# Minibinder replacements against a bacterial phosphoribosylglycinamide formyltransferase

The surface covered by the binder consisted mainly of two helices and their adjoining loops on the target, a bacterial protein annotated as a phosphoribosylglycinamide formyltransferase. Nonpolar side chains lay across its middle, with acidic and basic ones around them. Every structure and outcome described here was computed, and none was measured.

Target sequence: MDPLEPLRAICLALPEVEERLSHGEPAWFVRGRRTFVMYADHHHDDRVACWCAAPPGAQGEMVAAEPDRFFRPPYVGHRGWLGVYLDVPVDWAEVRAVVREAYRTVAPKSLVARLEG

Starting binder sequence: MSIEELAEIAQRSRILVYLLAVRMAEEDDEKLTKEIARKMSEEKGEEFLKWVRELAEYIRREARR

A model of the two together, with the target as the first chain:
């Protein structure tokens, strides 16, 4: 299954999310201002992944615990973003939770409150 | 996503557990974690809450470094 479609559906279900291209790949923005998830199709290893904003420490913990599923993405990895491989078996309920937390990391508090309602 | 779905995911997802611990450590907010624990068996719920609290303490200690 093409992982872009379920990822897109998850992102667009969140309040005031817009999809735009960022460096040729789909990315999702809160109110057109702040990206929280980027889709990534690797040219050299043909890996498929997304890069998600994440709270401090999450990247290090997950990459140490499950390196076959999580990685440090380029460009945004120094900001603690979490890379999630999508070309292995994917738990889409878990990805939905990760994307929801990425949204909480960048979104205004008023929009975050709407997640709970 | 229902609390019941979150409780099922929390039993198999290290990242979800860590994210709950971050909210506890940074915002002193145990509400969602307690709701999730309530959807588990009594024994598993107590172990889960203890685990998240221990991770939250670890996160607090690392933040002081």
């Amino acid at each position: 299954m093409d992982p872009l479609e379920p990822l897109r559906a998850i992102c667009l279900a969140l309040p005031e999310v817009e999809e735009r291209l960022s460096h040729g790949e789909p990315a999702w923005f809160v109110r057109g201002r702040r990206t929280f998830v980027m889709y990534a199709d690797h040219h050299h290893d043909d890996r498929v992944a997304c890069w998600c904003a994440a709270p401090p420490g999450a990247q290090g913990e997950m990459v140490a615990a499950e390196p076959d599923r999580f990685f440090r993405p380029p460009y945004v990895g120094h900001r603690g973003w979490l890379g999630v491989y999508l070309d292995v078996p994917v738990d889409w309920a878990e990805v939905r939770a990760v994307v929801r937390e990425a949204y909480r990391t960048v979104a205004p508090k008023s929009l975050v409150a709407r997640l709970e309602g | 996503m229902s609390i019941e779905e979150l409780a099922e995911i929390a039993q198999r997802s290290r990242i979800l557990v860590y994210l709950l611990a971050v909210r506890m450590a940074e915002e002193d907010d145990e509400k969602l974690t307690k709701e999730i624990a309530r959807k588990m068996s009594e024994e598993k719920g107590e172990e889960f809450l203890k685990w998240v609290r221990e991770l939250a303490e670890y996160i607090r200690r690392e933040a002081r470094r």

The 65-residue helical binder initially laid its second helix across this surface, with its first helix at one edge. Each trial was made on the running best and compared with it, and replacements were carried forward only if they improved the prediction.

## 1. Ile9Ala + Leu16Ile

In the starting design, binder Ile9 on the first helix rested against target Ala93 and Glu94, while binder Leu16 on the second only grazed target Ala97. Recognition of the target was predicted to improve should both replacements be made, and this variant became the running best.

Binder Ala9 made only faint contact with target Ala93, and Ile16 now lay against target Glu94. Binder Leu19 also reached target Val98, although binder Tyr18 left target Met62. Removing bulk from the first helix may have let the second settle differently, but this trial could not divide the credit between the replacements.

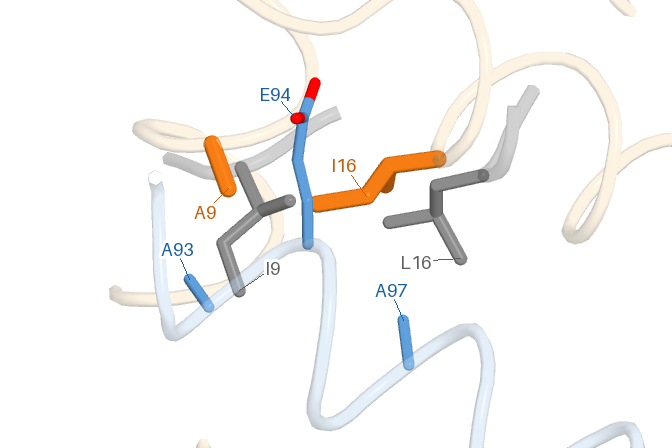
Ile9Ala + Leu16Ile beside target Ala93, Glu94 and Ala97, with old side chains in gray, new ones in orange and target residues in blue. These views use one predicted model apiece and draw its polar contacts as dashes; the text follows the consensus of the predictions, so the two can differ.

## 2. Leu19Met

Binder Leu19, midway along the second helix, touched target Pro55, Ala97, Val98 and Glu101. When Leu19Met was introduced into the running best, predicted binding was weakened, and leucine stayed.

Methionine held on to target Val98 and Glu101 but lost Pro55 and Ala97. Its flexible, unbranched chain probably spanned this site less well than the forked end of leucine.

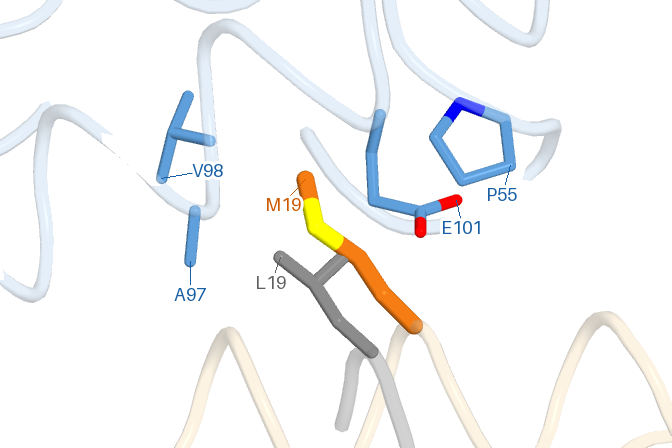
Leu19Met with target Pro55, Ala97, Val98 and Glu101.

## 3. Asp29Glu

Binder Asp29 sat in the loop between the second and third helices, with no lasting contact to the target. The computed outcome of Asp29Glu was a large loss of binding, and it was not kept.

The variant could not be placed on the target with confidence, so no new contacts could be assigned. Aspartate often stabilizes a turn or the start of a helix by hydrogen bonding to nearby backbone, a role the longer glutamate may have filled poorly.

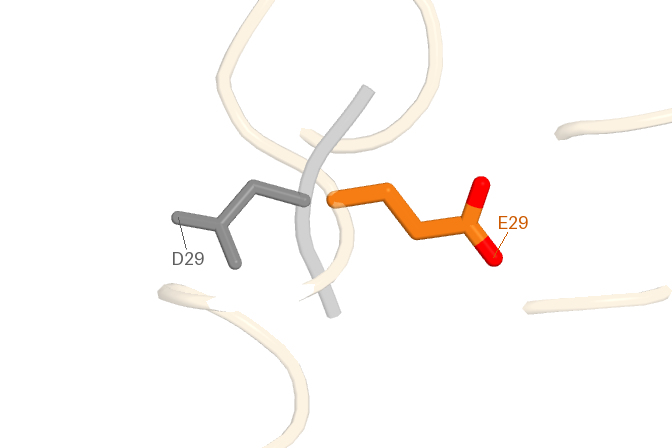
Asp29Glu, with no target residue near enough to be drawn.

## 4. Leu32Phe

Binder Leu32, on the third helix, also lay away from the target. With Leu32Phe put into the binder, predicted affinity rose, and the new running best carried Ile9Ala + Leu16Ile + Leu32Phe.

Phe32 did not reach the target either, but the contacts of the second helix changed. Binder Tyr18 gained a hydrogen bond to the backbone of target Ala58 and returned to target Met62. Binder Glu26 formed a salt bridge with target Arg104, while binder Arg23 gave up both its salt bridge to target Glu101 and its like-charge approach to Arg104. The larger ring may have adjusted packing within the binder and so repositioned the binding helix.

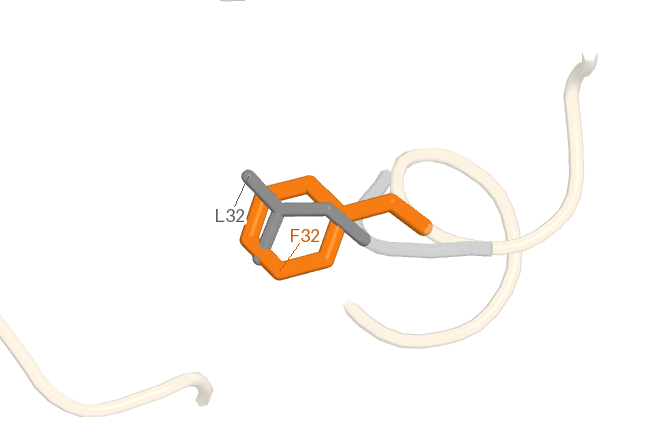
Leu32Phe, with no target residue close enough to appear.

## 5. Asp29Glu

The loop replacement was repeated with binder Phe32 in place, where Asp29 still had no stable contact with the target. The Asp29Glu substitution sharply reduced modelled affinity and was discarded.

Glu29 remained off the interface. Binder Glu62, on the fourth helix, lost target Pro56 and Gly57, and binder Arg23 paired with target Glu116 while coming close to the like charge of target Arg104. With the charge at position 29 unchanged, an effect of side-chain length on the loop seemed the likeliest cause on both backgrounds.

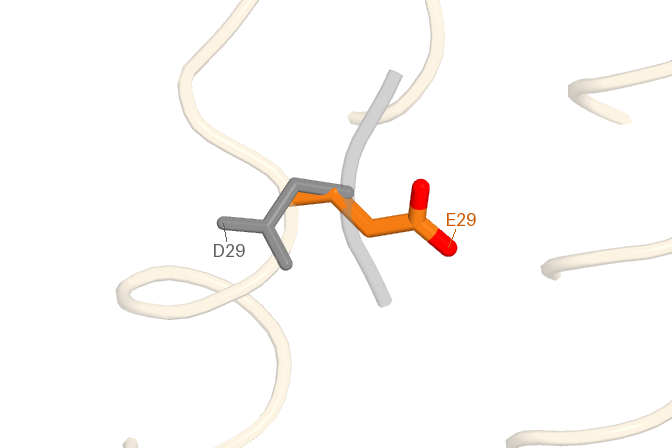
Asp29Glu, with no target residue within drawing range.

## 6. Ile15Leu

Binder Ile15, early in the second helix, nestled against target Met62, Phe70 and Glu94. Recognition was expected to deteriorate greatly should Ile15Leu be made, so isoleucine was retained.

Leucine kept those partners and added target Leu82 and Val98. However, binder Tyr18 lost its hydrogen bond to target Ala58, and binder Tyr58 and Glu62 came off target Glu61 and Pro56, respectively. Leucine branches one carbon farther from the backbone than isoleucine, and fitting that shape into the hydrophobic site may have disturbed the seating of the binder elsewhere.

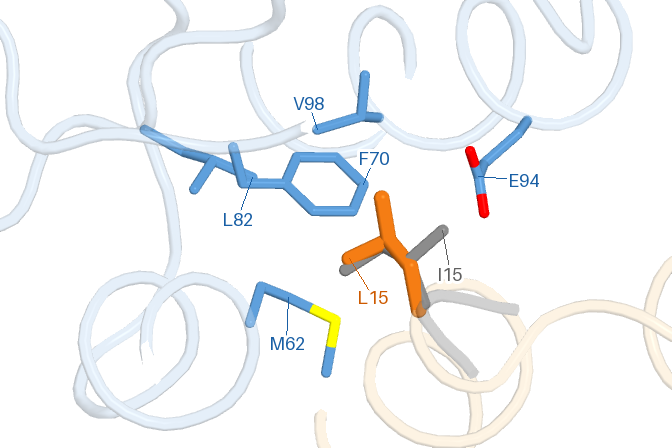
Ile15Leu among target Met62, Phe70, Leu82, Glu94 and Val98.

## 7. Ile15Leu + Asp29Glu

This trial changed both binder Ile15, which touched target Met62, Phe70 and Glu94, and the outlying loop residue Asp29. When the pair was introduced, computed binding was greatly weakened, and neither was kept.

Leu15 added target Val98, and Glu29 stayed clear of the target. The binder's fourth helix lost contact with target Pro56, Gly57 and Glu61. Each replacement had been unfavorable alone, and there was no sign that one compensated for the other.

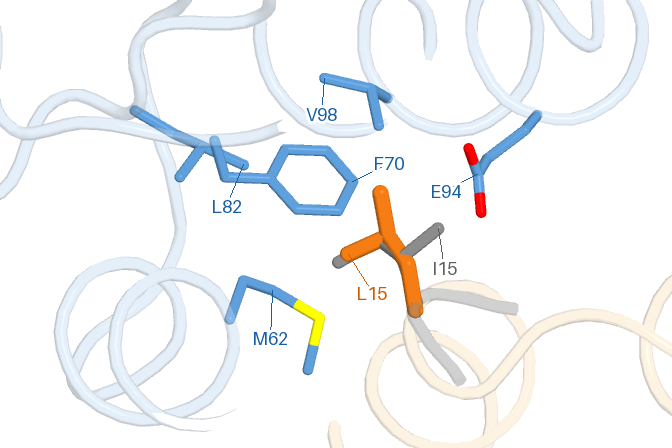
Ile15Leu with target Met62, Phe70, Leu82, Glu94 and Val98.

## 8. Ala9Ile + Ile15Leu

Binder Ala9 had no persistent target contact in the running best, whereas Ile15 sat against target Met62, Phe70 and Glu94. The predicted outcome of Ala9Ile + Ile15Leu was a large loss of binding, leaving the running best unchanged.

The restored Ile9 met target Ala93 and Glu94, while Leu15 gained target Leu82 and Val98 but left Glu94. Binder Tyr18 lost its Ala58 hydrogen bond and its Met62 contact on the target. Ile15Leu alone had caused a large drop, so the part played by Ile9 could not be separated here.

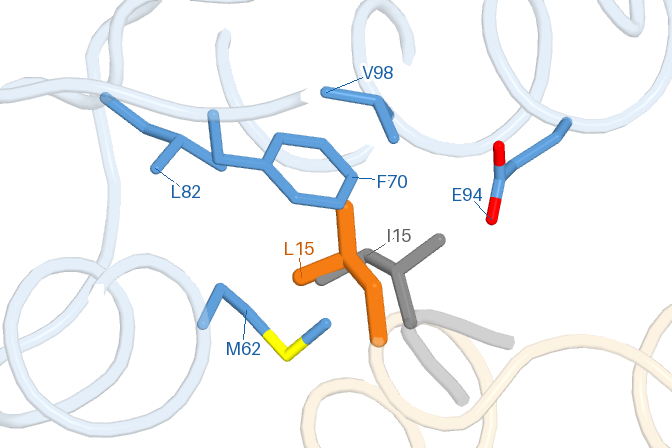
Ile15Leu near target Met62, Phe70, Leu82, Glu94 and Val98.

## 9. Leu19Phe

Binder Leu19 still spanned target Pro55, Ala97, Val98 and Glu101. With Leu19Phe put into the binder, expected affinity fell, and the replacement was dropped.

The ring kept all of leucine's partners, and binder Arg14 gained a salt bridge with target Glu61. Yet binder Ile16 left target Glu94, and binder Tyr18 lost target Met62 and the hydrogen bond to Ala58. Taken with the methionine result, this suggested a site matched to leucine's size and shape, where hydrophobicity alone was not enough.

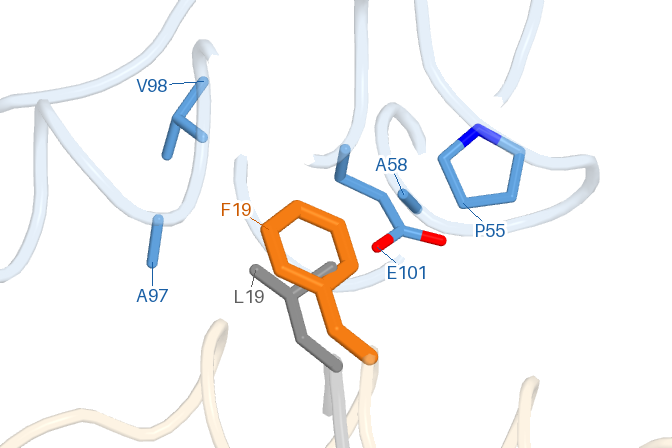
Leu19Phe with target Pro55, Ala58, Ala97, Val98 and Glu101.

## 10. Ala9Ile

Binder Ala9, which stood just clear of the target, was returned to isoleucine on its own. The Ala9Ile substitution strongly reduced predicted affinity, and alanine stayed.

Ile9 again pressed on target Ala93 and Glu94, and binder Met1 reached target Arg96 and Ala97. Meanwhile binder Tyr18 lost its hydrogen bond to target Ala58, binder Leu19 left target Ala97, and binder Tyr58 left target Glu61. Engaging the first helix apparently came at the expense of the rest of the interface. This supported a role for Ala9 in the gain of trial 1, although Leu16Ile was not tested alone.

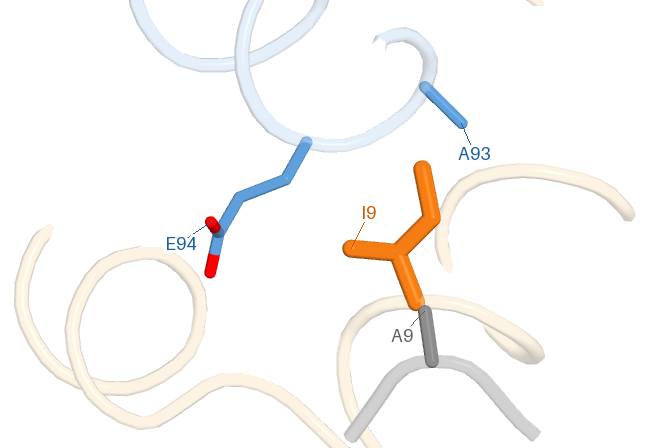
Ala9Ile beside target Ala93 and Glu94.

## 11. Ile15Leu + Asp28Gly

Binder Ile15 contacted target Met62, Phe70 and Glu94, while Asp28 lay off the interface in the loop after the second helix. Modelled recognition deteriorated greatly once both were replaced, and the variant was set aside.

Leu15 added target Leu82, and Gly28 did not engage the target. Binder Tyr18 again lost its Ala58 hydrogen bond and its Met62 contact on the target. Glycine can loosen a loop, but the leucine was enough to account for a large drop.

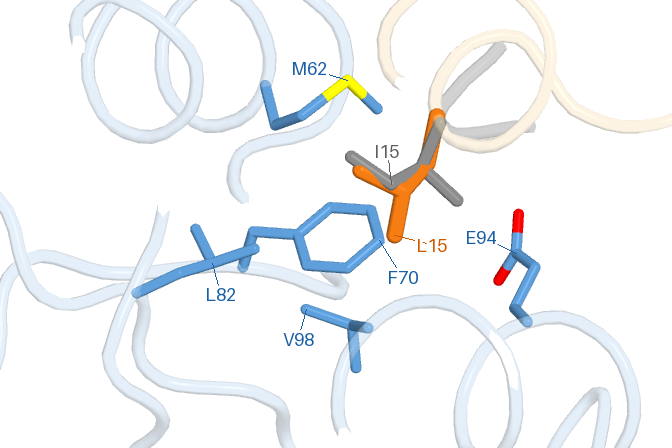
Ile15Leu surrounded by target Met62, Phe70, Leu82, Glu94 and Val98.

## 12. Ala9Ile + Leu19Met

Binder Ala9 had no regular partner, and Leu19 lay on target Pro55, Ala97, Val98 and Glu101. When Ala9Ile + Leu19Met was introduced, predicted binding was much weaker, and the running best stood.

Ile9 touched target Ala93 and Glu94, and Met19 once more missed Pro55 and Ala97. A new salt bridge from binder Glu5 to target Arg96 came with the loss of binder Tyr18's hydrogen bond to target Ala58. Each replacement seemed to repeat the weakness it had shown alone.

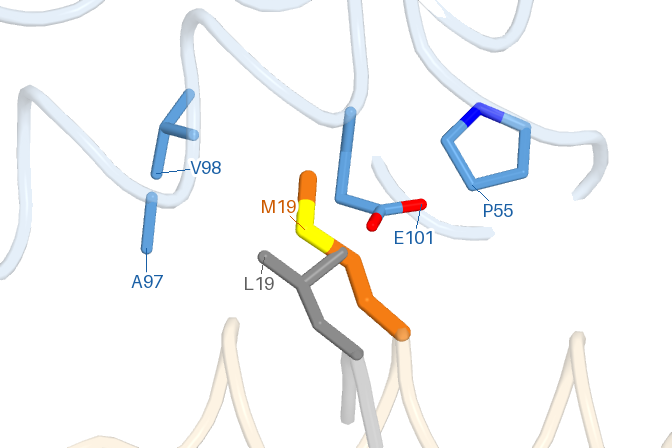
Leu19Met next to target Pro55, Ala97, Val98 and Glu101.

## 13. Ala9Ile + Glu26Phe

Binder Ala9 was clear of the target, while Glu26, late in the second helix, formed a salt bridge with target Arg104 close to the like charge of target Glu101. The computed outcome of Ala9Ile + Glu26Phe was a large loss of binding, so neither was carried forward.

The binder shifted on the target, with Ile9 touching target Ala93 and Phe26 lying against target Pro56. The neutral ring removed both a possible repulsion and the salt bridge. Because Ala9Ile was so unfavorable alone, the effect of Glu26Phe itself remained uncertain.

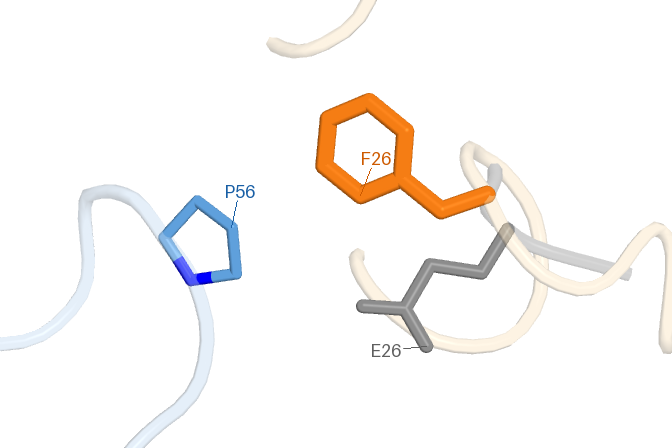
Glu26Phe with target Pro56, the old binder laid onto the new pose.

## 14. Arg14Gln

Binder Arg14, at the start of the second helix, lay along target Met62 and Ala65. With Arg14Gln put into the binder, predicted affinity fell steeply, and arginine was retained.

Glutamine only brushed target Met62, Ala65 and Glu66. Binder Tyr18 lost its hydrogen bond to target Ala58, and binder Glu62 left target Pro56 and Gly57. Arginine's long stem probably covered this edge better, and its charge may have suited the nearby target glutamates even without a stable salt bridge.

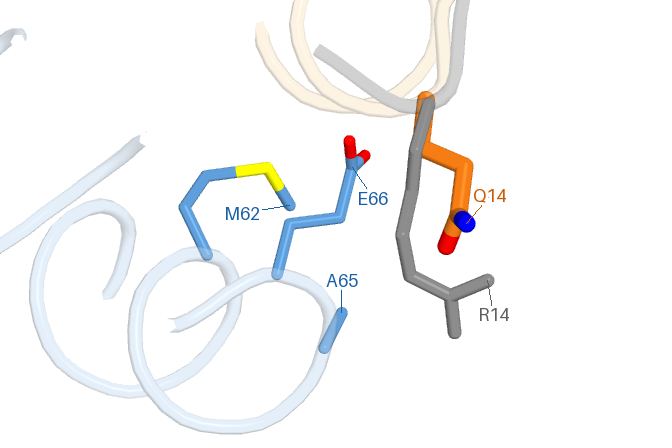
Arg14Gln beside target Met62, Ala65 and Glu66.

## 15. Ala63Pro

Binder Ala63, on the fourth helix, rested on target Pro56. The Ala63Pro substitution greatly reduced expected affinity and was not adopted.

Pro63 had no lasting target contact, and the hydrogen bond from binder Tyr18 to target Ala58 and the salt bridge from binder Glu26 to target Arg104 both disappeared. Proline lacks the backbone amide hydrogen that a helix relies on, so it may have distorted the end of this one.

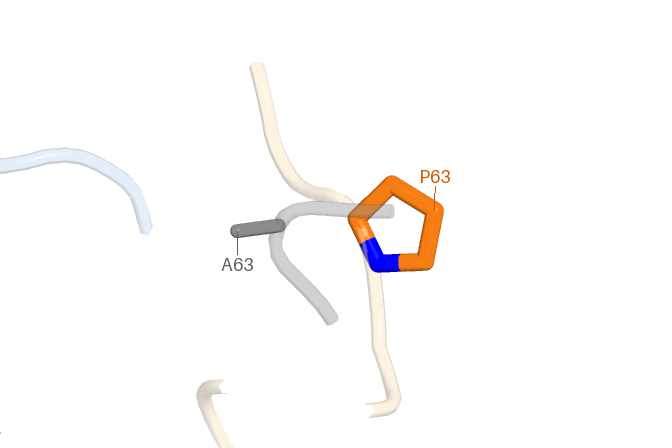
Ala63Pro, with the old binder laid onto the new pose and no target residue near enough to be drawn.

## 16. Ile15Leu + Lys31Glu

Binder Ile15 sat against target Met62, Phe70 and Glu94, and Lys31, on the third helix, had no consistent target contact. Recognition was predicted to deteriorate sharply should both replacements be made, and the pair was discarded.

Leu15 added target Leu82 and Val98, while Glu31 stayed away from the target. Binder Tyr18 lost its hydrogen bond to target Ala58, and binder Glu26 its salt bridge to target Arg104. The result resembled those of the other Leu15 variants and said little about the charge reversal.

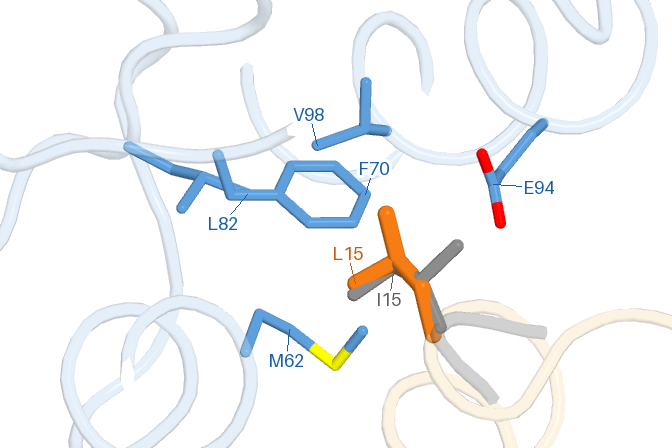
Ile15Leu against target Met62, Phe70, Leu82, Glu94 and Val98.

## 17. Arg12Asn

Binder Arg12, at the end of the first helix, formed a salt bridge with target Asp91. When Arg12Asn was introduced, modelled binding was greatly weakened, and arginine stayed.

No reliable placement emerged for the variant, so its contacts were unknown. Asparagine is short and neutral, and probably could not replace the ion pair anchoring this edge.

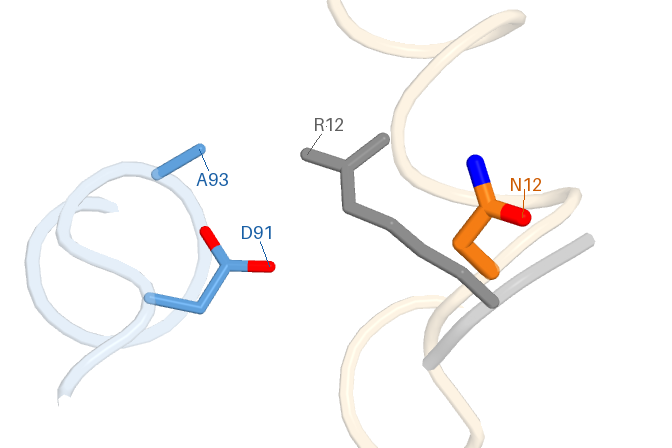
Arg12Asn near target Asp91 and Ala93.

## The overall best design

The best design was that of trial 4, carrying Ile9Ala + Leu16Ile + Leu32Phe. It was predicted to bind far better than the starting design, and its interface was modelled with confidence.

Final binder sequence: MSIEELAEAAQRSRIIVYLLAVRMAEEDDEKFTKEIARKMSEEKGEEFLKWVRELAEYIRREARR

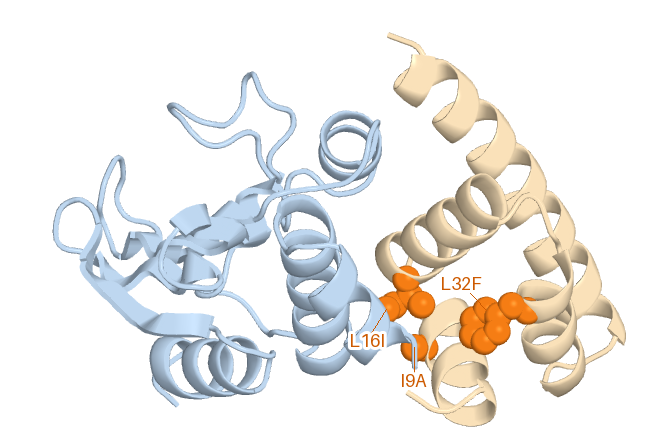
The whole final complex, with the target in pale blue, the binder in pale orange and the side chains that differ from the start as orange spheres.

## What this target wants from a binder

The predictions favored a second helix with closely fitted side chains: binder Ile15 against target Met62 and Phe70, and binder Leu19 across target Pro55, Ala97, Val98 and Glu101. Binder Tyr18 lay along target Gly57, Ala58, Glu61 and Met62 and hydrogen bonded to the backbone of Pro56 and Ala58. It was never replaced, but its bond to Ala58 was lost in most of the weaker variants.

At the edges, the predictions favored long, positive side chains, with binder Arg12 paired to target Asp91 and binder Arg14 over target Met62 and Ala65. The best design also set binder Ser13 and Ile16 against target Glu94 and binder Glu26 against target Arg104, though their separate contributions were not established. Binder Tyr58, Glu62 and Ala63 formed a further patch on target Pro56, Gly57 and Glu61. Away from direct contact, a small alanine at binder position 9, aspartate at 29 and phenylalanine at 32 were preferred.

The predictions argued against isoleucine at binder position 9, leucine at 15, methionine or phenylalanine at 19, shorter neutral residues at 12 and 14, glutamate at 29 and proline at 63. Added contacts at one position were a poor guide to predicted binding when they came with losses elsewhere along the interface.